Client: The target is the retrotransposon Copia-like N-terminal domain-containing protein from Austropuccinia psidii MF-1: MLSNNLISRLLLTSDNYFTWVTMMESELDIIGALDLILGTDQQSREIQENLNRKAYNLIIQCLNEENISFVSSMLSEDNKRNGQVLWNMLKEKYMSNDISSQALAFTKFSQVKFTTTLDFIQEIRTTVSKMRLVGFKLEESALSIMVLSKLPSELDSFVRVMSHGFQNKGLDFILKKLEQDYVQFKLNEDTRETVTALYSQKNKKFCNFCKMRSHIEEYCWKKHPEKKPTNLTSQTEEEDEPSIAF

The starting design is a 91-residue minibinder: SKALQRRLRRALAEVLEKYKKLYAQAYADADAALAEVRRTARSGEDEEERLLEVLKAEQRELKRLLHQHIDELLELFAQFQEEEAEERRRQ

Predicted complex (target, then binder):
Amino acid sequence: MLSNNLISRLLLTSDNYFTWVTMMESELDIIGALDLILGTDQQSREIQENLNRKAYNLIIQCLNEENISFVSSMLSEDNKRNGQVLWNMLKEKYMSNDISSQALAFTKFSQVKFTTTLDFIQEIRTTVSKMRLVGFKLEESALSIMVLSKLPSELDSFVRVMSHGFQNKGLDFILKKLEQDYVQFKLNEDTRETVTALYSQKNKKFCNFCKMRSHIEEYCWKKHPEKKPTNLTSQTEEEDEPSIAF
Amino acid sequence: SKALQRRLRRALAEVLEKYKKLYAQAYADADAALAEVRRTARSGEDEEERLLEVLKAEQRELKRLLHQHIDELLELFAQFQEEEAEERRRQ
């Protein structure tokens, strides 16, 4: 019986093949079946048959219900203990670079919309990885422009800096800077709220959303409830190297 | 088929190169407009207001180009998906 306290094995789904393959190759290597699965094993037929059965049983345990149903409907009786056949069947299903798979992957990427900074970053990374997996490769500069153009108007300053200062750094650089900028914004919001509570009568800012002078719209919790601080007292300011005048 | 995949890859490369140039032009146009504002601004307040309007216009143009770019890619995929389906019906 597997313990509920074990690190959960990643089950194969329609959205995680690349990540799943990476984990599975490591586990297959540990049991000595990776060369067999990849078709490069030179051991005896008896050893290969035993490893094939072990690989089959391991792979099956890492499939979700949808994939088990697919495999059960497609495997012949002769192949029900053949890990290499199972592996290649799943590879053909999910590593297909046919035009429909590429179109679907691009459509999913094109439909990503900004929600919260962290959710957006995760969804962009996931959909870009899927596009690359199915053989659709956008140039990094095109990816960067598409992602920057998805950001809301509140981030226009960030978009300007990335577009004109760092345009050749690639998507991962932009996403890391976006995450760093979000962390710095959260730190500054917590600090300002504490100070604002002490000196609210000196309102020098205005929020167009809630019509108050205690904050600007960018930091408005009624408009951006996800930006509410939890607990922060740090006074260290960290510049994200936007460095370009706003 | 491999021939169809090669044709798709070439068509994708052409669309991507087209839009890379269009994005570069949009940034260059905005940079020229910003420089014009800095040269002709009558006050610091006039400068800031006009710089903001240039940045808003740049953002609108980039979003317009993004929508066109996505639409062209979707249309390209739709055309090649139909060709792929037709090849499968013949085989």

Where do they meet?

Consultant: Two binder helices lie across a mostly helical site. At one end are the target's I99, F106 and F136. The middle holds A142, I145 and M146, beside a loop carrying E139, and the other end is more polar, with D156, R160, S163 and H164. Every residue I mention above 91 is the target's. The structures and outcomes are all predictions, with no measured affinities behind them.

Client: What does E58→N, in the binder's second helix, do?

Consultant: It ranks about the same, so the starting design remains the current lead. E58 forms a salt bridge with target R160 and a hydrogen bond to H164. The shorter, neutral asparagine keeps neither, and binder D31 also loses its bond to H164. These polar links appear dispensable here.

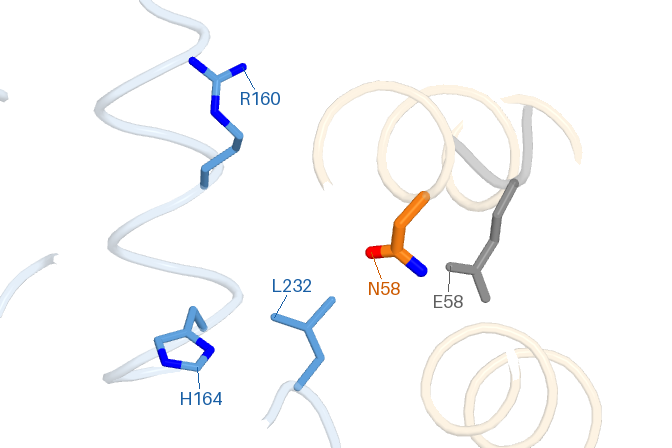
E58→N near target R160 and H164, with the old side chain gray, the new one orange and the target's residues blue. These views use one predicted model apiece and draw its polar contacts as dashes; only those that persist from model to model count as bonds in the text.

Client: How about K20→S in the first helix with I70→A in the second?

Consultant: That candidate ranks worse. Serine gives up the salt bridge from K20 to target E139. I70 rests against target F106 and S110, whereas alanine only grazes M146, and the binder shifts. Losing either the charge pair or the hydrophobic bulk could be responsible.

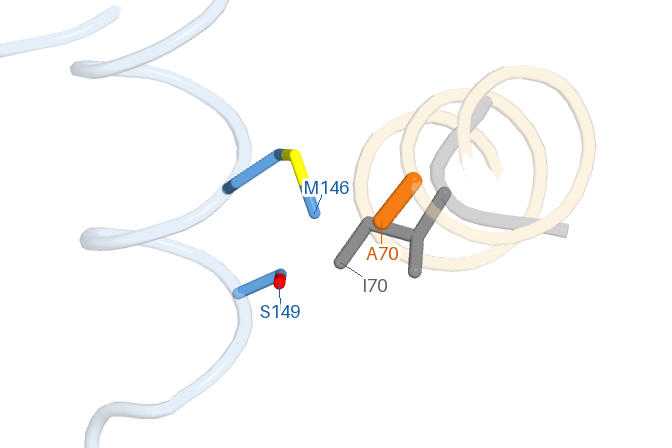
I70→A near target M146 and S149, with the old binder laid onto the new pose.

Client: And L16→N with Q81→H?

Consultant: The ranking is essentially unchanged, and neither is adopted. In the first helix, L16 sits against target L138, while asparagine just brushes K137 and L138. In the second, Q81 meets target I99, S100 and A103, while histidine skims I99 and S100. Neither original contact seems critical.

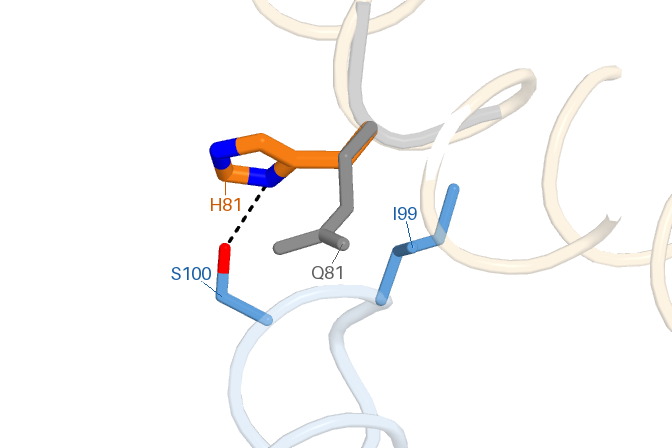
Q81→H beside target I99 and S100, with the old binder overlaid on the new pose.

Client: What happens with Y23→W and F80→V?

Consultant: Together they rank worse. The first-helix ring at 23 moves from target I145 to A142. Valine at 80, in the second helix, still reaches target I99 but has less surface to offer. The pose changes, and binder Q81 and E84 lose packing, although E84 gains a hydrogen bond to target S100. Either substitution could carry the cost.

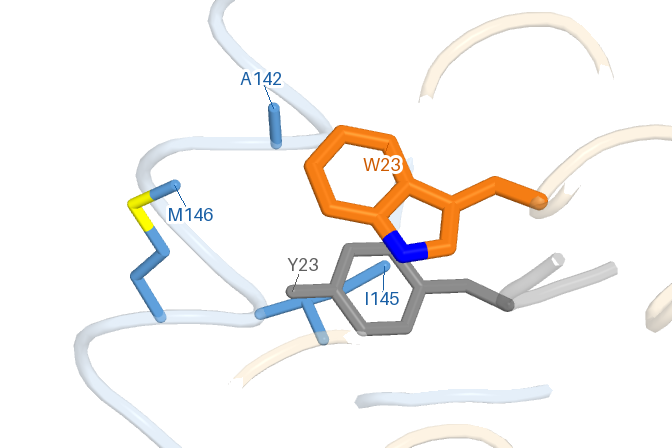
Y23→W with target A142, I145 and M146.

Client: What about L4→F with E84→N?

Consultant: This pair ranks worse than the current lead. The positions lie near opposite ends of the binder chain, yet both contact target I99. Phenylalanine makes only glancing contact where leucine fits against it. Asparagine stays against I99 and removes a negative charge near target D98, but loses the hydrogen bond from E84 to the I99 backbone. A poorer fit around I99 is a plausible cause.

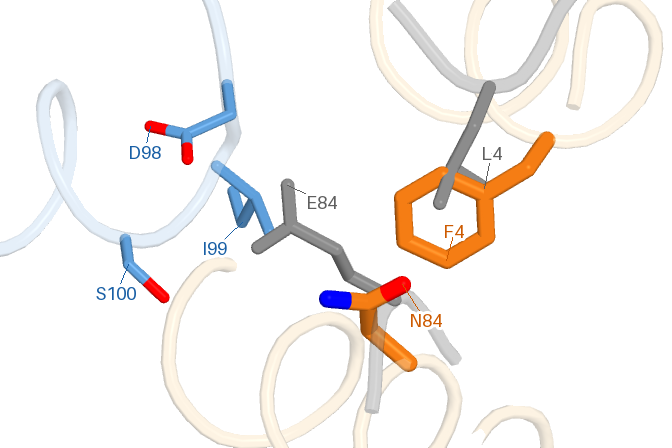
E84→N and L4→F around target D98, I99 and S100.

Client: How does Y23→A with E84→L fare?

Consultant: It ranks worse. Alanine cannot span the gap to target I145 as tyrosine does, and leucine trades the backbone bond and packing at target I99 for a faint touch on S100. The binder resettles with Y27 and L66 against I145, which apparently does not make up for the losses.

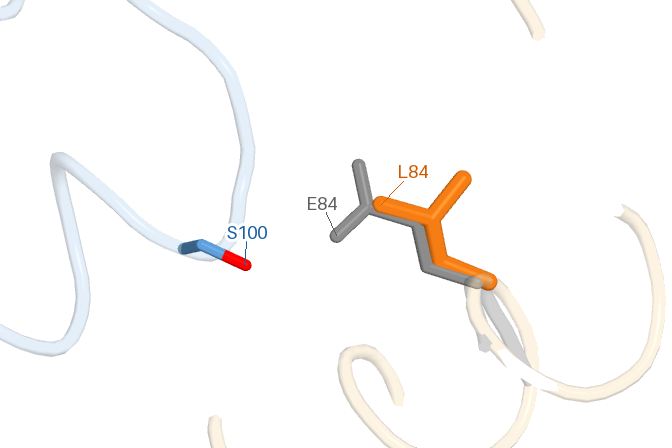
E84→L near target S100, with the old binder placed on the new pose.

Client: And K20→E combined with F77→Y?

Consultant: That ranks far worse. No reliable pose emerges, so I can reason only from the old contacts. Glutamate would put a like charge opposite target E139, the partner of K20. F77, in the second helix, nestles among target Q102, A103, F106 and F136, where an added hydroxyl may be hard to bury. The two effects cannot be separated.

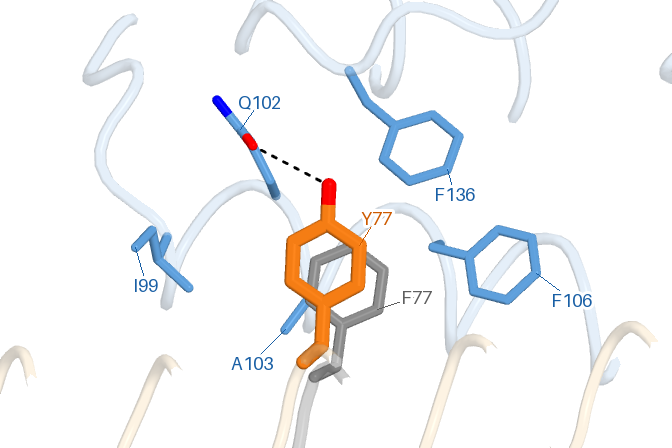
F77→Y with target I99, Q102, A103, F106 and F136.

Client: What does L74→W do alone?

Consultant: It ranks level with the current lead, which stays. This second-helix leucine lies against target F106, and tryptophan keeps that contact while adding T107. Elsewhere, some packing is gained and some lost, including that of binder Q81 against target S100 and A103. There seems to be room for a large ring, but no net benefit.

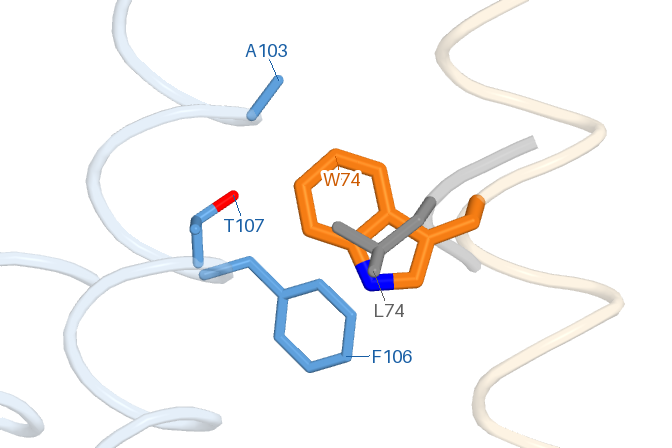
L74→W beside target A103, F106 and T107.

Client: What about Y27→W and L34→K, both in the first helix?

Consultant: The candidate ranks worse. Y27 hydrogen-bonds to target S163 and lies against S163 and H164. Tryptophan instead meets I145 and Q167, without that bond. L34 has a marginal contact with target R160, and lysine has no lasting partner. The lost bond could matter, as could a positive charge placed near arginine.

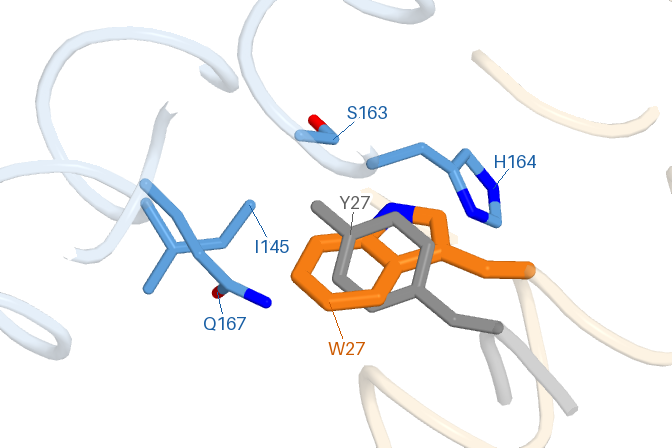
Y27→W among target I145, S163, H164 and Q167.

Client: And Y27→Q with E84→V?

Consultant: Those rank far worse, and the binder's placement is too uncertain to describe new contacts. Glutamine removes the ring that lies against target S163 and H164, and valine's side chain cannot hydrogen-bond to the I99 backbone. Disturbing both ends of the interface at once may be the trouble.

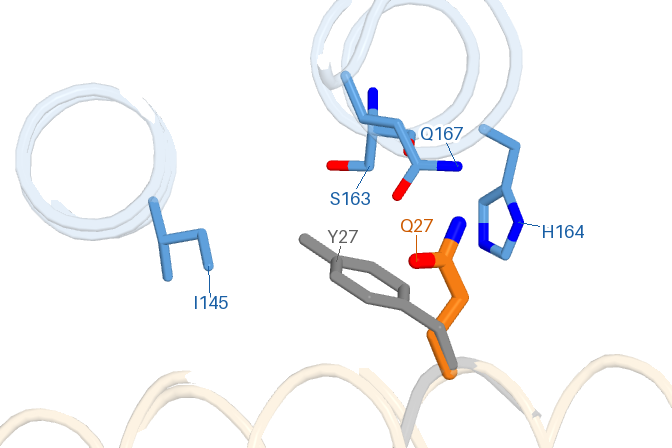
Y27→Q near target I145, S163, H164 and Q167, with the variant laid onto the earlier design's pose.

Client: How does L12→Y compare?

Consultant: It ranks worse. L12, in the first helix, contacts target F136. Tyrosine keeps that, adds L138 and hydrogen-bonds to the E139 backbone, while binder E84 loses its packing against target I99. The local gains do not explain the result, and they show that extra contacts need not improve a design.

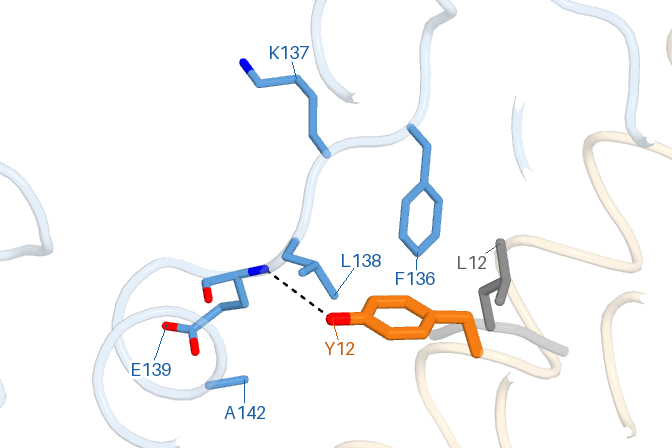
L12→Y with target F136, K137, L138, E139 and A142.

Client: What comes of L16→N with F80→Y?

Consultant: This candidate ranks better and becomes the current lead, carrying both substitutions forward. N16 again only brushes target K137 and L138, and Y80 keeps an aromatic ring against I99. Binder L62 gains contact with target I145, while Q81 leaves S100 and A103. Since L16→N gives no gain alongside Q81→H, tyrosine is a plausible contributor, but it is not isolated and the contacts offer no clear reason.

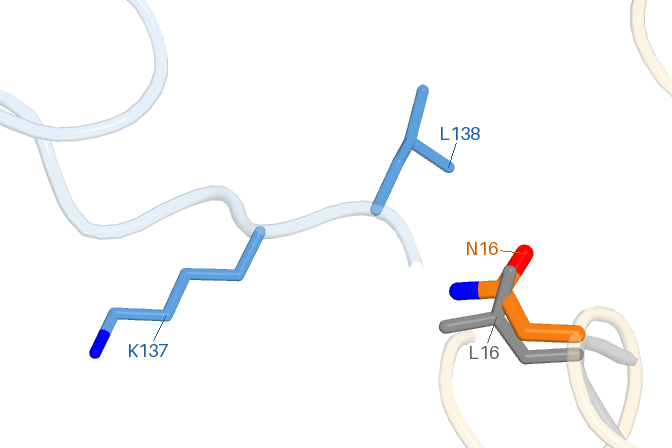
L16→N beside target K137 and L138, with the old binder overlaid on the new pose.

Client: On that background, what about Y27→W with Q59→W?

Consultant: The pair ranks far better, and both join the current lead. Q59, in the second helix, hydrogen-bonds to target D156 and R160 and touches V159 and R160. Tryptophan instead spreads across I145, L148, S149, V159 and S163, a largely nonpolar patch that should suit a broad ring. W27 retains tyrosine's bond to the target's S163 backbone and lies against S141, F166 and Q167. The binder shifts, drawing H69 off target M146 and L73 off F106. Greater burial probably helps, though this comparison cannot divide the credit.

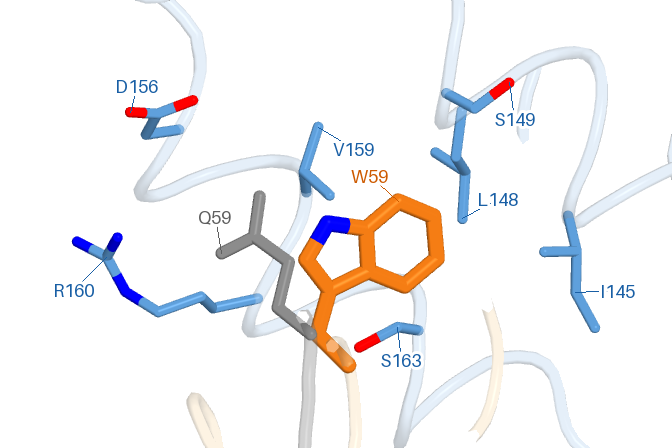
Q59→W with target I145, L148, S149, D156, V159, R160 and S163.

Client: What if W59→Q is made by itself?

Consultant: The reversal ranks worse, so W59 stays. Glutamine returns to target D156, V159 and R160, giving up the ring's reach across I145, L148 and S149, and the pose moves again. This isolates a benefit from tryptophan in this background, presumably through covering that patch.

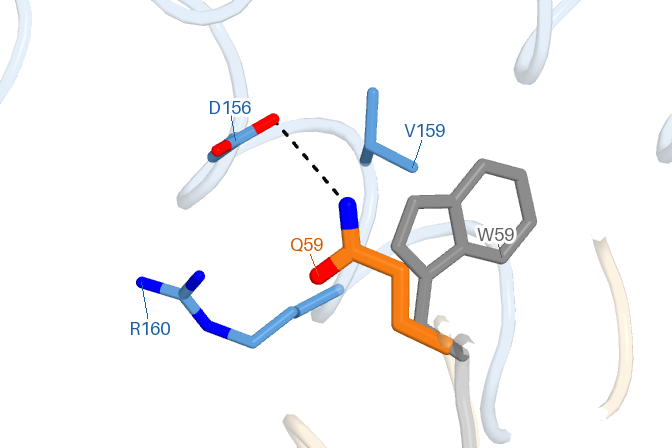
W59→Q near target D156, V159 and R160, with the old binder placed on the new pose.

Client: How do L52→N and L66→Y, both in the second helix, fare?

Consultant: They rank far worse. Asparagine loses the contact L52 makes with target R160. L66 sits against target A142, I145 and M146, whereas tyrosine lies toward M146 and S149 and hydrogen-bonds to the latter. The binder moves, and its L4 and Q5 lose contacts with target I99 and N97. Tyrosine may be too bulky here, though the loss at 52 could also contribute.

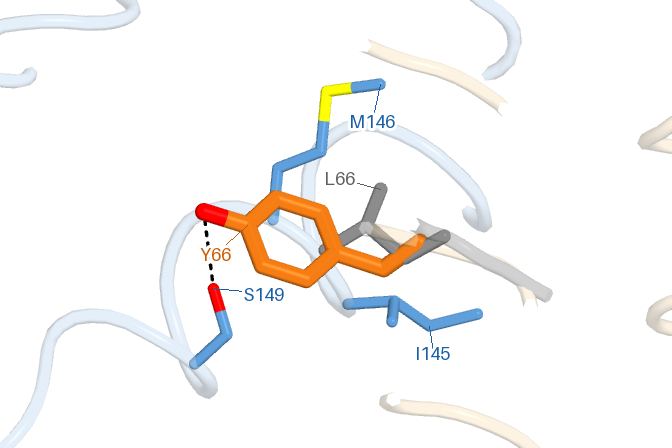
L66→Y with target I145, M146 and S149, the old binder laid onto the new pose.

Client: And E58→R with Y80→Q?

Consultant: That combination ranks worse. Arginine replaces glutamate's bond and packing at target H164 with hydrogen bonds to the backbone of S163 and H164. Glutamine still touches target I99 and bonds to S100, but lacks a ring. In the altered pose, binder L4 and L12 come away from target I99 and F136. The new polar bonds apparently do not compensate, and neither substitution can be singled out.

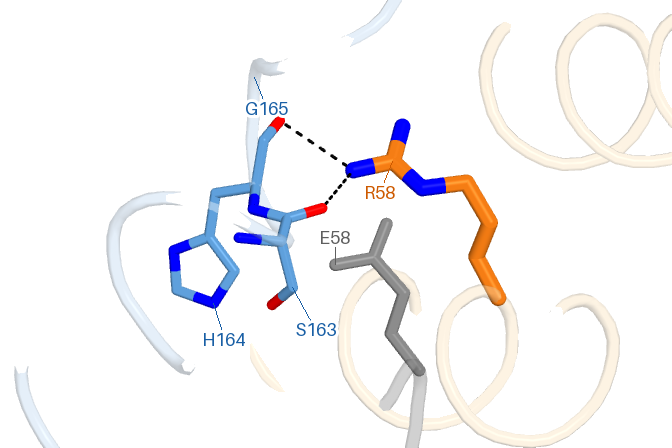
E58→R beside target S163, H164 and G165.

Client: What does L66→A do?

Consultant: It ranks better and is kept in the current lead. Alanine gives up target A142 but still meets I145 and M146. As the binder repositions, R9 reaches target I99, K20 forms its salt bridge with E139 and W27 meets I145, although L4, Q5 and N16 lose contacts. A small side chain may let the helices settle more favorably, which also fits the result with tyrosine here.

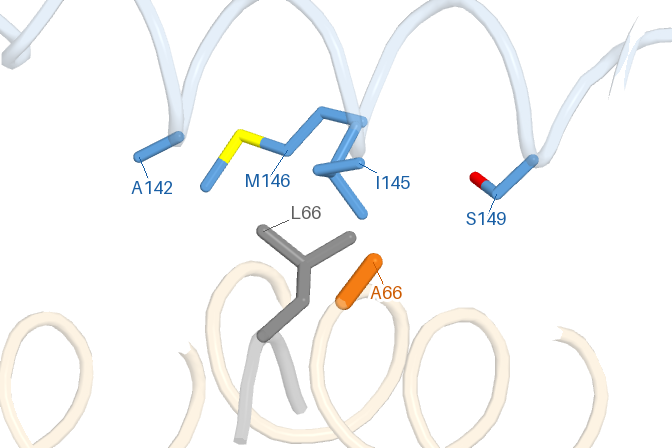
L66→A among target A142, I145, M146 and S149.

Client: And E58→Q together with W59→Q?

Consultant: The ranking hardly moves, so the current lead stands. Q58 only skims target S163 and H164, losing glutamate's hydrogen bond. Q59 exchanges the ring's broad coverage for bonds to target D156 and R160 and packing around V159, while binder L55 gains contact with R160. Since W59→Q alone ranks worse in the L66 background, tryptophan's advantage seems to depend on its surroundings. Either A66 or Q58 could make the difference.

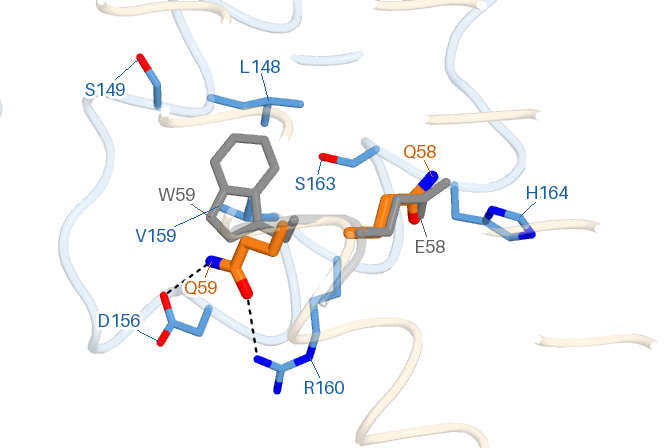
W59→Q and E58→Q with target L148, S149, D156, V159, R160, S163 and H164.

Client: Which design is best overall?

Consultant: The one carrying L16→N, Y27→W, Q59→W, L66→A and F80→Y. It ranks far better than the start, and its interface is predicted with confidence. Its sequence is: SKALQRRLRRALAEVNEKYKKLYAQAWADADAALAEVRRTARSGEDEEERLLEVLKAEWRELKRLAHQHIDELLELFAQYQEEEAEERRRQ

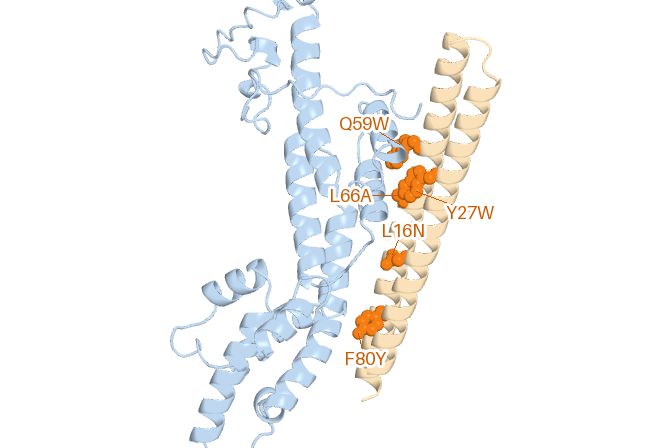
The whole final complex, with the target pale blue, the binder pale orange and side chains that differ from the start as orange spheres.

Client: So what does this target want from a binder?

Consultant: The predictions favor hydrophobic cover over target I99, F106 and F136, supplied by binder L8, I70, L73, L74 and F77, with an aromatic ring at 80. Around target I145 and M146, they favor a small residue at 66, flanked by larger ones such as Y23 and L62. Toward target V159 and S163, they favor tryptophans at 27 and 59 together, although W27 shows no independent benefit and glutamine can serve at 59 alongside Q58 and A66. The best design also keeps K20 opposite target E139, whereas position 58 tolerates a neutral amide and 74 a larger ring.

The predictions argue against tyrosine at 12. From paired substitutions, they also suggest caution with tyrosine at 66 or 77, an acid at 20, trimming I70, replacing E84, or removing the rings at 23, 27 and 80. An added hydrogen bond is a poor guide to predicted binding here, so judge each side chain by how both helices sit around it.